Engineer: The target is a heat-shock protein from Candidatus Aerophobetes: MAKKKDKVMVFPTVCAYHDEKDENLIIEVELPGVKKKDLKLEMTDEGFCASGERADSIYQACYSFLHEITLDEAKAKFDSGLLTITVPFQKPAKPKEIIIE

The starting nanobody, numbered sequentially along its chain, is: DVQLVESGGGLVQAGGSLRLSCAASGFKFRIHAMYWGRQAPGKGREWVSGIIGLFKTTYYASSVKGRFTISRDNAKNTLYLQMNNLKPEDTALYYCATAGGAGGVSGGQPIYWGQGTQVTVSS

Backbone model:
């Protein structure tokens, strides 16, 4: 008989890769059987944490970014147990001539 | 080179309290969820409590709920466990842990453990 008080912690696979144009970081987190209403995703410019609760388990994934990203343009989609996060890289600064006095 | 160093263990009478600390370095502490686990003599390691960074969402094993409080101080890279109303059954080696990856490699989430701090509760 399974214990109904304590849920099992599960640390799912995180896949991270660049899109074809090298403009975005694409992150995929497998959260099988987690419903959208039970999914929590919080992100900063340094990384993210996603968690998803099922009847018998709690899925948790945290990931630190290595590159500068544009947080305000990040998007997330959840479909059929797969969380997909699209995070644009920061655009290069325009060159500027510095005046020597 | 994740480093987790626990402290604050000791001998305490049943009904007493202890506060454990875990000094963390080598990773972005603020981003990663942090956990406490414990291992009693002759038993397997079990999860005690967890806290997710910015959300401060907490988890507690049923055996400690209402008695233990997990917290973190992101400015000091330190995780805490306040343990109240301690019982002899809480006697164990307590260690902090974190899980997660960084950078562009797909894979499972590695779990990093500290070396632990001993808590002994006398009856």
């Amino acid at each position: 008989m399974a214990k109904k008080k304590d849920k099992v912690m599960v640390f799912p696979t995180v896949c991270a890769y660049h899109d074809e144009k090298d403009e975005n970081l694409i992150i995929e987190v497998e959260l099988p059987g987690v419903k959208k209403k039970d999914l929590k995703l919080e992100m900063t410019d340094e990384g993210f944490c996603a968690s998803g609760e099922r009847a018998d388990s709690i899925y948790q994934a945290c990931y630190s970014f290595l590159h500068e990203i544009t947080l305000d343009e990040a998007k997330a989609k959840f479909d059929s147990g797969l969380l997909t996060i699209t995070v644009p890289f920061q655009k290069p600064a325009k060159p500027k001539e510095i005046i020597i006095e | 080179d994740v480093q987790l160093v626990e402290s604050g263990g000791g001998l305490v009478q049943a009904g007493g309290s202890l506060r454990l600390s875990c000094a963390a370095s080598g990773f972005k502490f603020r981003i990663h969820a942090m956990y406490w686990g414990r291992q009693a003599p002759g038993k397997g390691r079990e999860w005690v409590s967890g806290i997710i960074g910015l959300f401060k969402t907490t988890y507690y094993a049923s055996s400690v709920k209402g008695r233990f409080t997990i917290s973190r101080d992101n400015a000091k890279n330190t995780l805490y466990l306040q343990m109240n109303n301690l019982k002899p059954e809480d006697t164990a080696l307590y260690y902090c842990a974190t899980a997660g990856g960084a950078g562009g490699v797909s894979g499972g989430q590695p779990i990093y453990w500290g070396q632990g701090t001993q808590v002994t509760v006398s009856s």

Analyst: All structures and binding effects discussed here are predicted rather than measured.

Engineer: What is the expected affinity change for S106G, in the binder's CDR3?

Analyst: None to speak of, so the starting sequence remains the working design. Ser106 rests against target Cys15, whereas glycine makes a backbone hydrogen bond with target Val14. Binder Gly101 loses its backbone bond to target Cys62, so gains and losses may cancel.

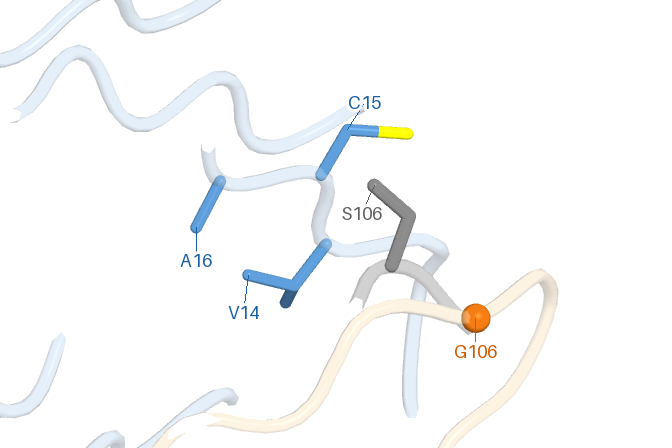
S106G beside target Val14, Cys15 and Ala16, with the old side chain gray, the new residue orange and the target's residues blue. Dashes in these pictures mark polar contacts in a single prediction; the text follows the consensus of the predictions, so the two can differ.

Engineer: Is A102G, also in CDR3, predicted to improve on the working design?

Analyst: Yes, and it is carried forward. Ala102 only grazes target Tyr63 and Ser64, and glycine has no steady contact. Binder Leu54 gains packing against target Cys49, while binder Gly101 loses its bond to target Cys62. These contacts do not clearly explain the gain.

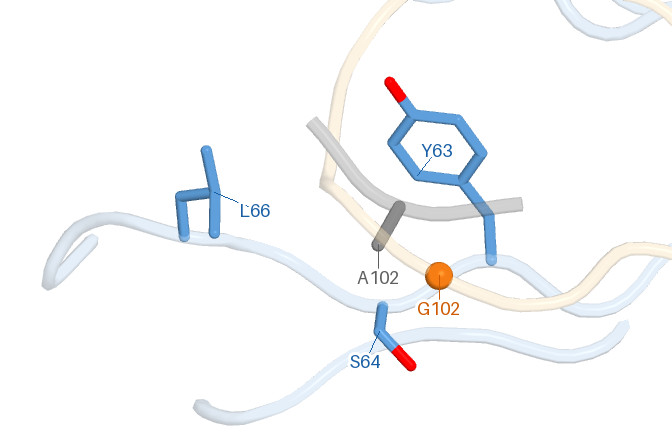
A102G near target Tyr63, Ser64 and Leu66.

Engineer: If F55G in CDR2 and G103D in CDR3 were made, would binding suffer?

Analyst: Yes, predicted binding suffers badly, and both are discarded. Phe55 lies against target Glu42, and Gly103 skims target Ser64 and Leu66. The mutant cannot be placed reliably on the target. Lost packing or a poorly accommodated charge could be responsible.

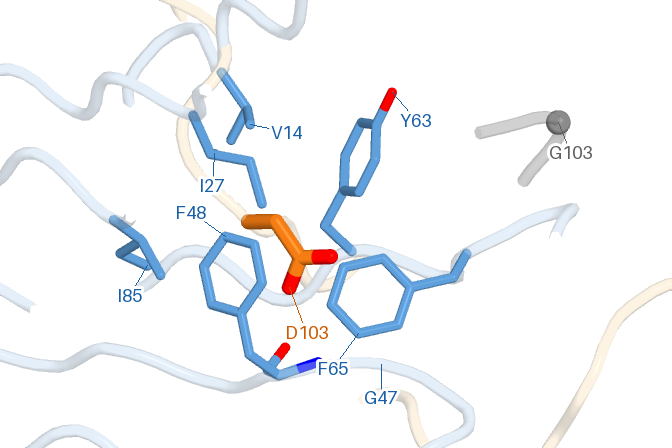
G103D overlaid on the earlier pose, near target Phe48, Tyr63 and Phe65.

Engineer: How is affinity expected to change with I31L and Y35S, both in CDR1?

Analyst: It falls sharply, so neither stays. Ile31 packs against target Glu46 and Gly47, while Tyr35 contacts target Met9 and Phe11 and hydrogen-bonds to Gln60. No dependable binding pose emerges. Removing the aromatic ring may leave a gap, but the reshaped side chain at 31 could also matter.

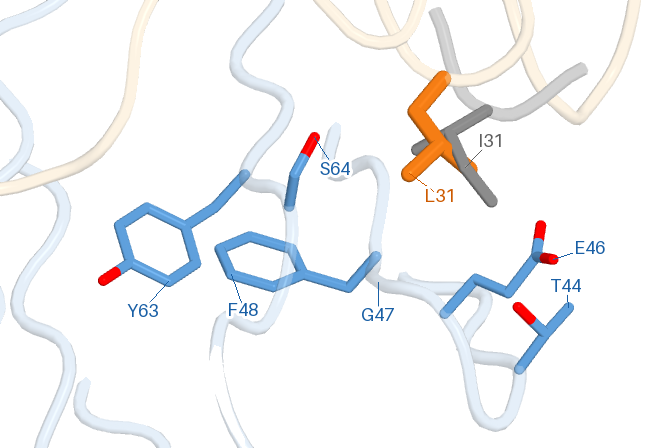
I31L near target Thr44, Glu46 and Gly47.

Engineer: Is F55M predicted to be an improvement?

Analyst: No, it is roughly equal, and Phe55 stays. Methionine preserves both the packing and the backbone hydrogen bond with target Glu42, suggesting that a ring is unnecessary here. Elsewhere, bonds to target Gln60 and Lys40 disappear without evident cost.

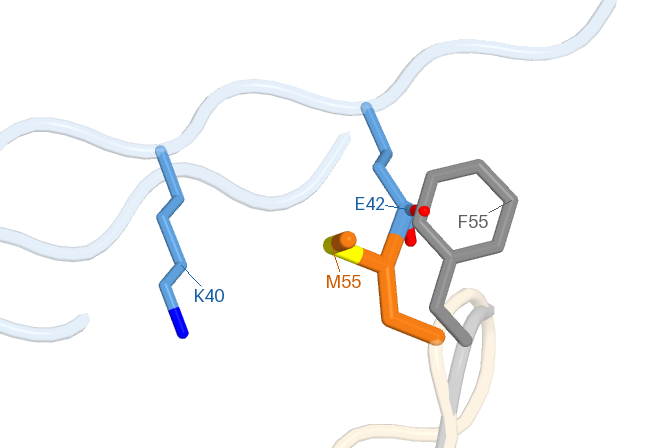
F55M beside target Lys40 and Glu42.

Engineer: Would binding suffer with Q109Y in CDR3?

Analyst: Yes, modelled binding weakens, so Gln109 stays. Glutamine packs against target Phe11 and Ala61 and hydrogen-bonds to the target backbone at Pro12, Gln60 and Cys62. Tyrosine merely leans on Cys62, and binder Ser106 loses its packing with target Cys15. The slender amide probably reaches backbone groups that a bulky ring cannot.

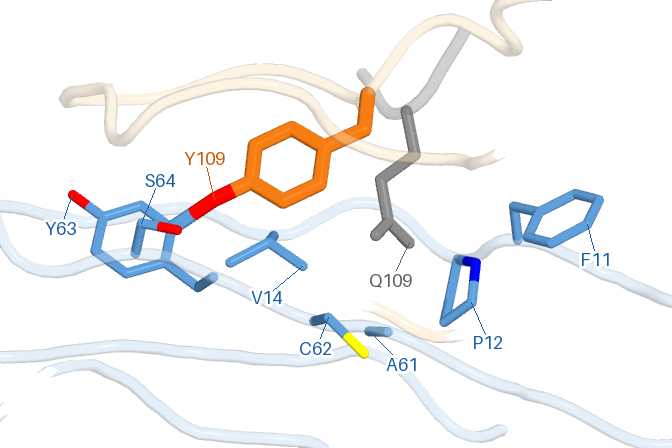
Q109Y among target Phe11, Pro12, Ala61 and Cys62.

Engineer: What affinity change is expected from R30K with I31K, in CDR1?

Analyst: A large decrease, and both are dropped. Arg30 forms a salt bridge with target Glu46, while Ile31 sits against Glu46 and Gly47. The mutant has no trustworthy pose. Lysines might seem suited to a glutamate, but charge apparently cannot replace arginine's geometry, isoleucine's nonpolar packing, or both.

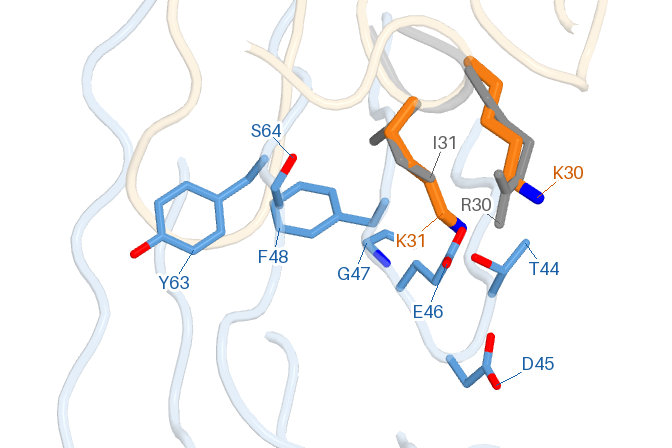
R30K and I31K overlaid on the earlier pose, near target Asp45, Glu46 and Gly47.

Engineer: Is the CDR3 mutant I111L predicted to beat the working design?

Analyst: No, they are about level, and Ile111 remains. Both side chains contact target Phe11, which seems to accept either hydrophobic shape. Binder Gln109 gains contact with target Val14, while binder Val105 loses a backbone bond to target Tyr63.

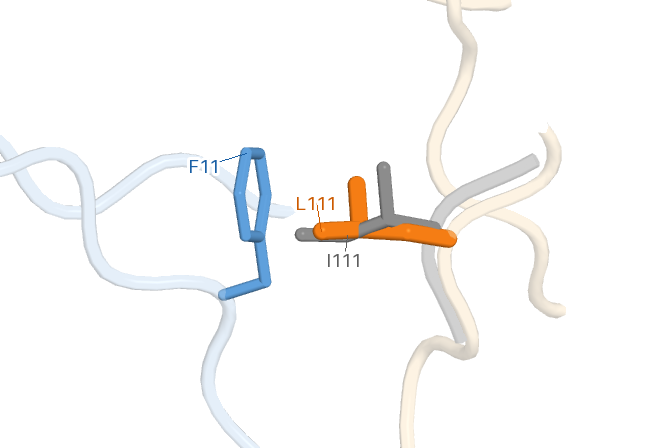
I111L beside target Phe11.

Engineer: If A33S were made in CDR1, would binding suffer?

Analyst: No, predicted binding improves, and A33S joins the working design. Alanine hardly reaches target Gln60 and Cys62, whereas serine packs against Gln60 and hydrogen-bonds to it, taking over from binder Tyr35. A small hydroxyl plausibly suits that amide. Other shifts may contribute, including a new backbone bond from binder Leu54 to target Glu42.

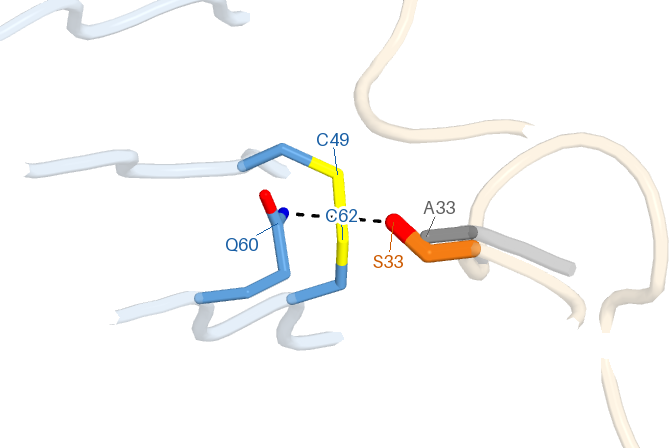
A33S near target Cys49, Gln60 and Cys62.

Engineer: What is the expected effect on affinity of K28R in CDR1 with G108P in CDR3?

Analyst: Very little, and the pair is not kept. Lys28 contacts target Ser64 and bonds to the backbone of Phe65, while arginine only brushes that area. Binder position 108 stays marginally in touch with target Thr13. The mutations could be individually neutral or offset each other.

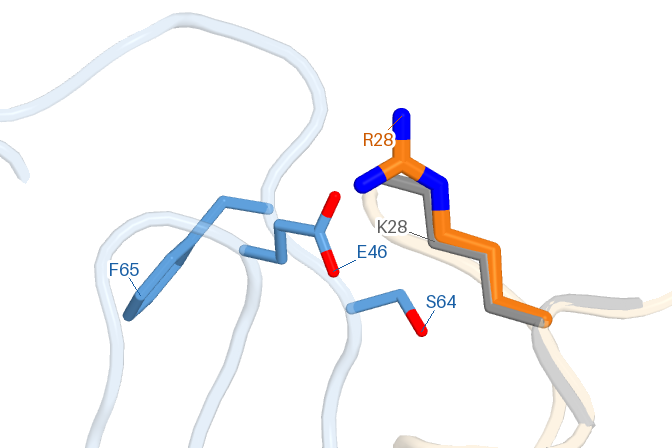
K28R near target Glu46, Ser64 and Phe65.

Engineer: Do the predictions favor Y59G in CDR2 with S106T over the working design?

Analyst: No, that is a large step backward, and neither is retained. Tyr59's faint contact with target Asp6 and Lys7 vanishes, and threonine lacks Ser106's packing against target Cys15. Binder Trp47 and Ile52 also lose their packing with target Phe11 and Met9, respectively. Tyr59 may support those neighbors, though its role is not isolated.

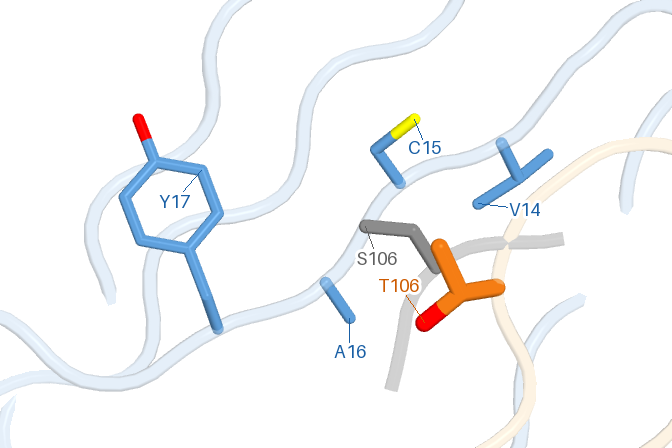
S106T beside target Val14, Cys15 and Ala16.

Engineer: Would G102E hurt binding?

Analyst: No, computed binding holds steady, and Gly102 stays. Both residues sit at the fringe of target Tyr63 and Ser64. Since glutamate is tolerated, small size alone is unlikely to explain glycine's advantage over alanine.

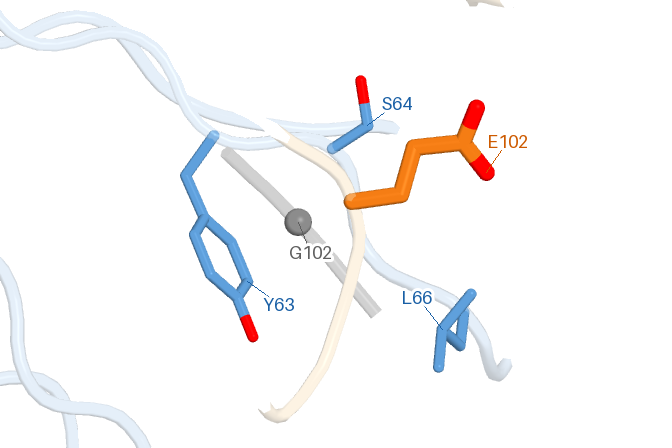
G102E near target Tyr63, Ser64 and Leu66.

Engineer: What affinity change is predicted for L54F in CDR2 with G104A in CDR3?

Analyst: Essentially none, so the working design stands. Leu54 contacts target Glu42, Met43 and Cys49, and phenylalanine extends that reach to Thr44, Gly47 and Phe48. Alanine replaces Gly104's backbone bond to target Tyr63 with packing. Some packing against target Met9 and Ser64 is lost, perhaps offsetting the broader coverage.

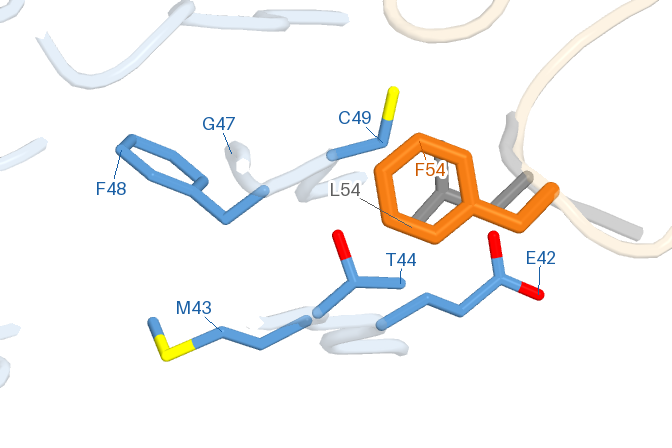
L54F near target Glu42, Met43, Phe48 and Cys49.

Engineer: Is L54V with S106V expected to be an improvement?

Analyst: No, it is a step backward and is set aside. Val54 keeps the backbone bond to target Glu42 but packs only against Thr44. Val106 makes just glancing contact around target Cys15. Valine may be too short at 54, or its branching awkward at 106, as threonine's may be.

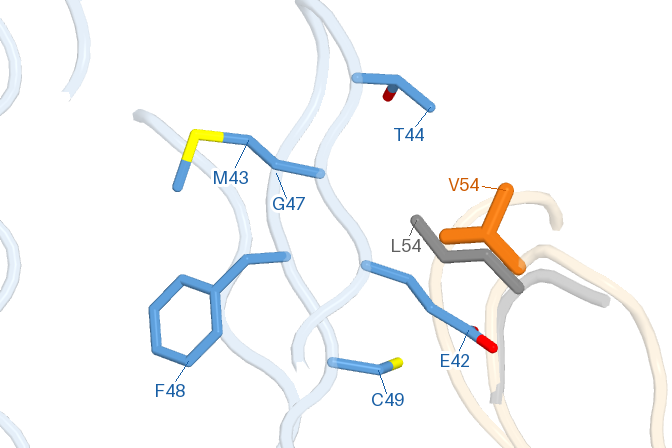
L54V near target Glu42, Thr44 and Cys49.

Engineer: If H32F in CDR1 and G108P were made together, would binding suffer?

Analyst: No, it is predicted to improve, and both are carried forward. His32 contacts target Cys62 and hydrogen-bonds to Ser64. Phenylalanine gives up that bond but lies along Cys62, Tyr63 and Ser64, while Pro108 scarcely meets target Thr13. The ring's wider packing along the strand is a plausible cause, but neither mutation is tested alone.

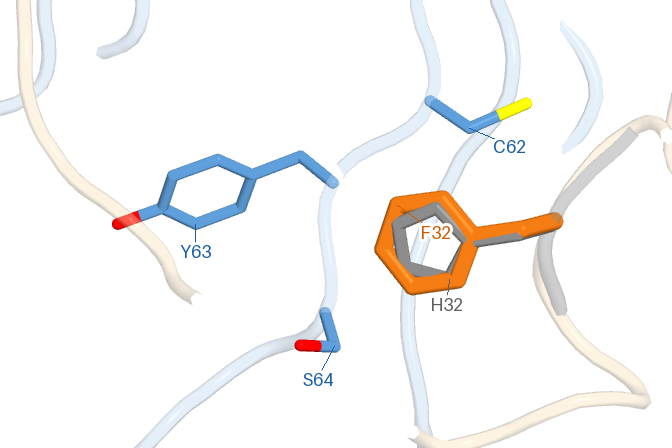
H32F beside target Cys62, Tyr63 and Ser64.

Engineer: What is the expected affinity change for F32V with F55K?

Analyst: A steep decrease, so both phenylalanines stay. Val32 retains only a trace of contact with target Cys62, losing the ring's coverage of that strand. Lys55 still packs against target Glu42 and adds a backbone bond to it. That points toward position 32, without ruling out a cost from lysine.

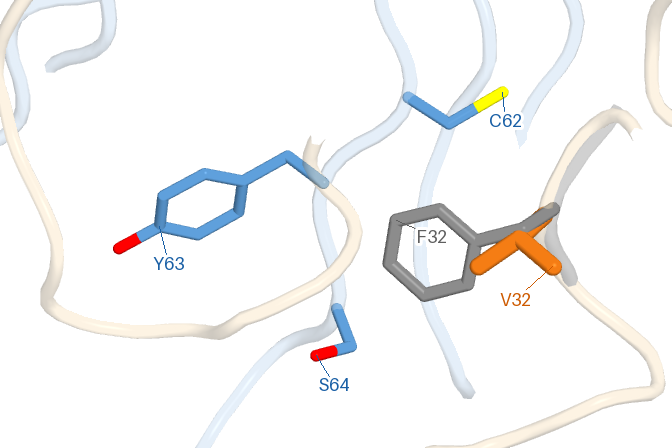
F32V beside target Cys62, Tyr63 and Ser64.

Engineer: Is L54T predicted to improve on the working design?

Analyst: No, it fares worse, and Leu54 stays. Threonine hydrogen-bonds to target Glu42 but gives up leucine's packing against Glu42, Met43 and Cys49. New backbone bonds from binder Gly101 to target Cys62 and Ser64 do not compensate. The patch around Cys49 appears to prefer nonpolar bulk.

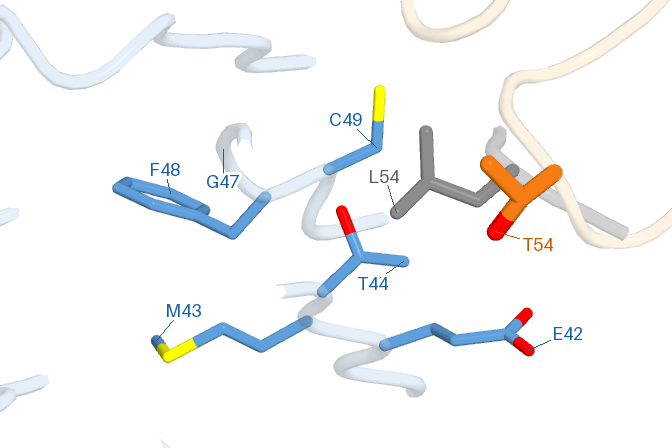
L54T near target Glu42, Met43 and Cys49.

Engineer: Would binding suffer with S33G and P108G?

Analyst: Yes, severely in the predictions, so neither is adopted. Gly33 loses serine's packing against target Gln60. Gly108 gains a backbone bond to target Thr13, yet binder Leu54 and Ser106 lose bonds to target Glu42 and Ala16, respectively. The glycines may loosen their loops, but their effects cannot be separated.

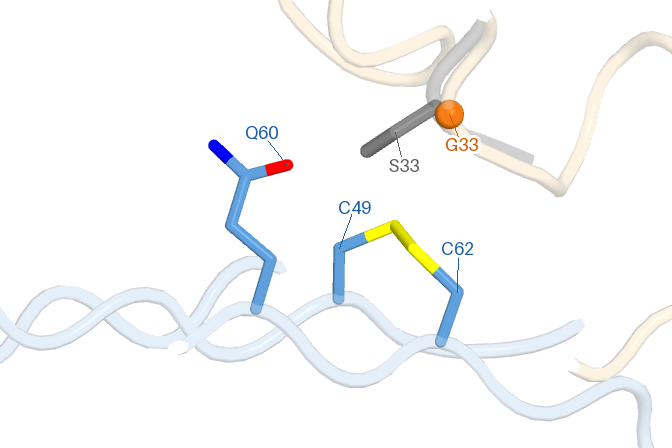
S33G near target Cys49, Gln60 and Cys62.

Engineer: Which design comes out best overall?

Analyst: The one carrying H32F, A33S, A102G and G108P, predicted to bind far better than the start, with a confidently modelled interface: DVQLVESGGGLVQAGGSLRLSCAASGFKFRIFSMYWGRQAPGKGREWVSGIIGLFKTTYYASSVKGRFTISRDNAKNTLYLQMNNLKPEDTALYYCATAGGGGGVSGPQPIYWGQGTQVTVSS

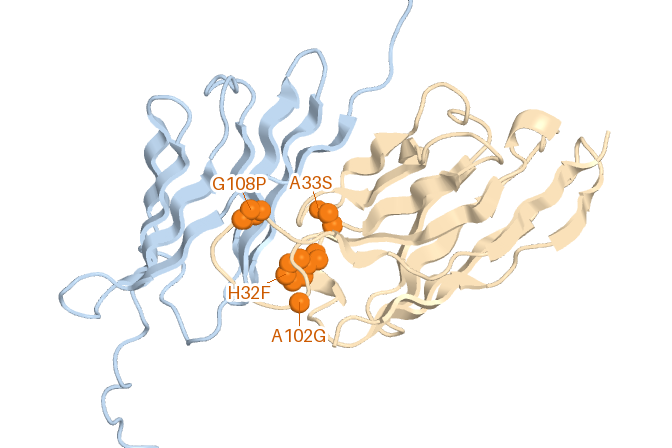
The final complex, with the target pale blue, the binder pale orange and side chains that differ from the start as orange spheres.

Engineer: What does this target want from a binder?

Analyst: The predictions favor substantial nonpolar side chains against its strands, with well-placed polar groups alongside. Single mutations support leucine over threonine at binder position 54, by target Met43 and Cys49, serine at 33 facing target Gln60, and glutamine at 109 reaching the target backbone. Paired mutations suggest an aromatic ring at 32 along target Cys62 to Ser64, and keeping binder Arg30 and Ile31 by target Glu46.

In the modelled interface, binder Tyr35, Trp47, Ile52, Tyr59 and Ile111 cover the hydrophobic patch of target Met9 and Phe11. There is latitude for methionine at binder position 55, glutamate at 102 and leucine at 111. The predictions disfavor tyrosine at 109 and short, branched residues at 54. Less certainly, because the mutations come in pairs, they argue against shrinking binder residues 32, 33, 35, 55 or 59, adding branching at 106, or placing charge at 31 or 103.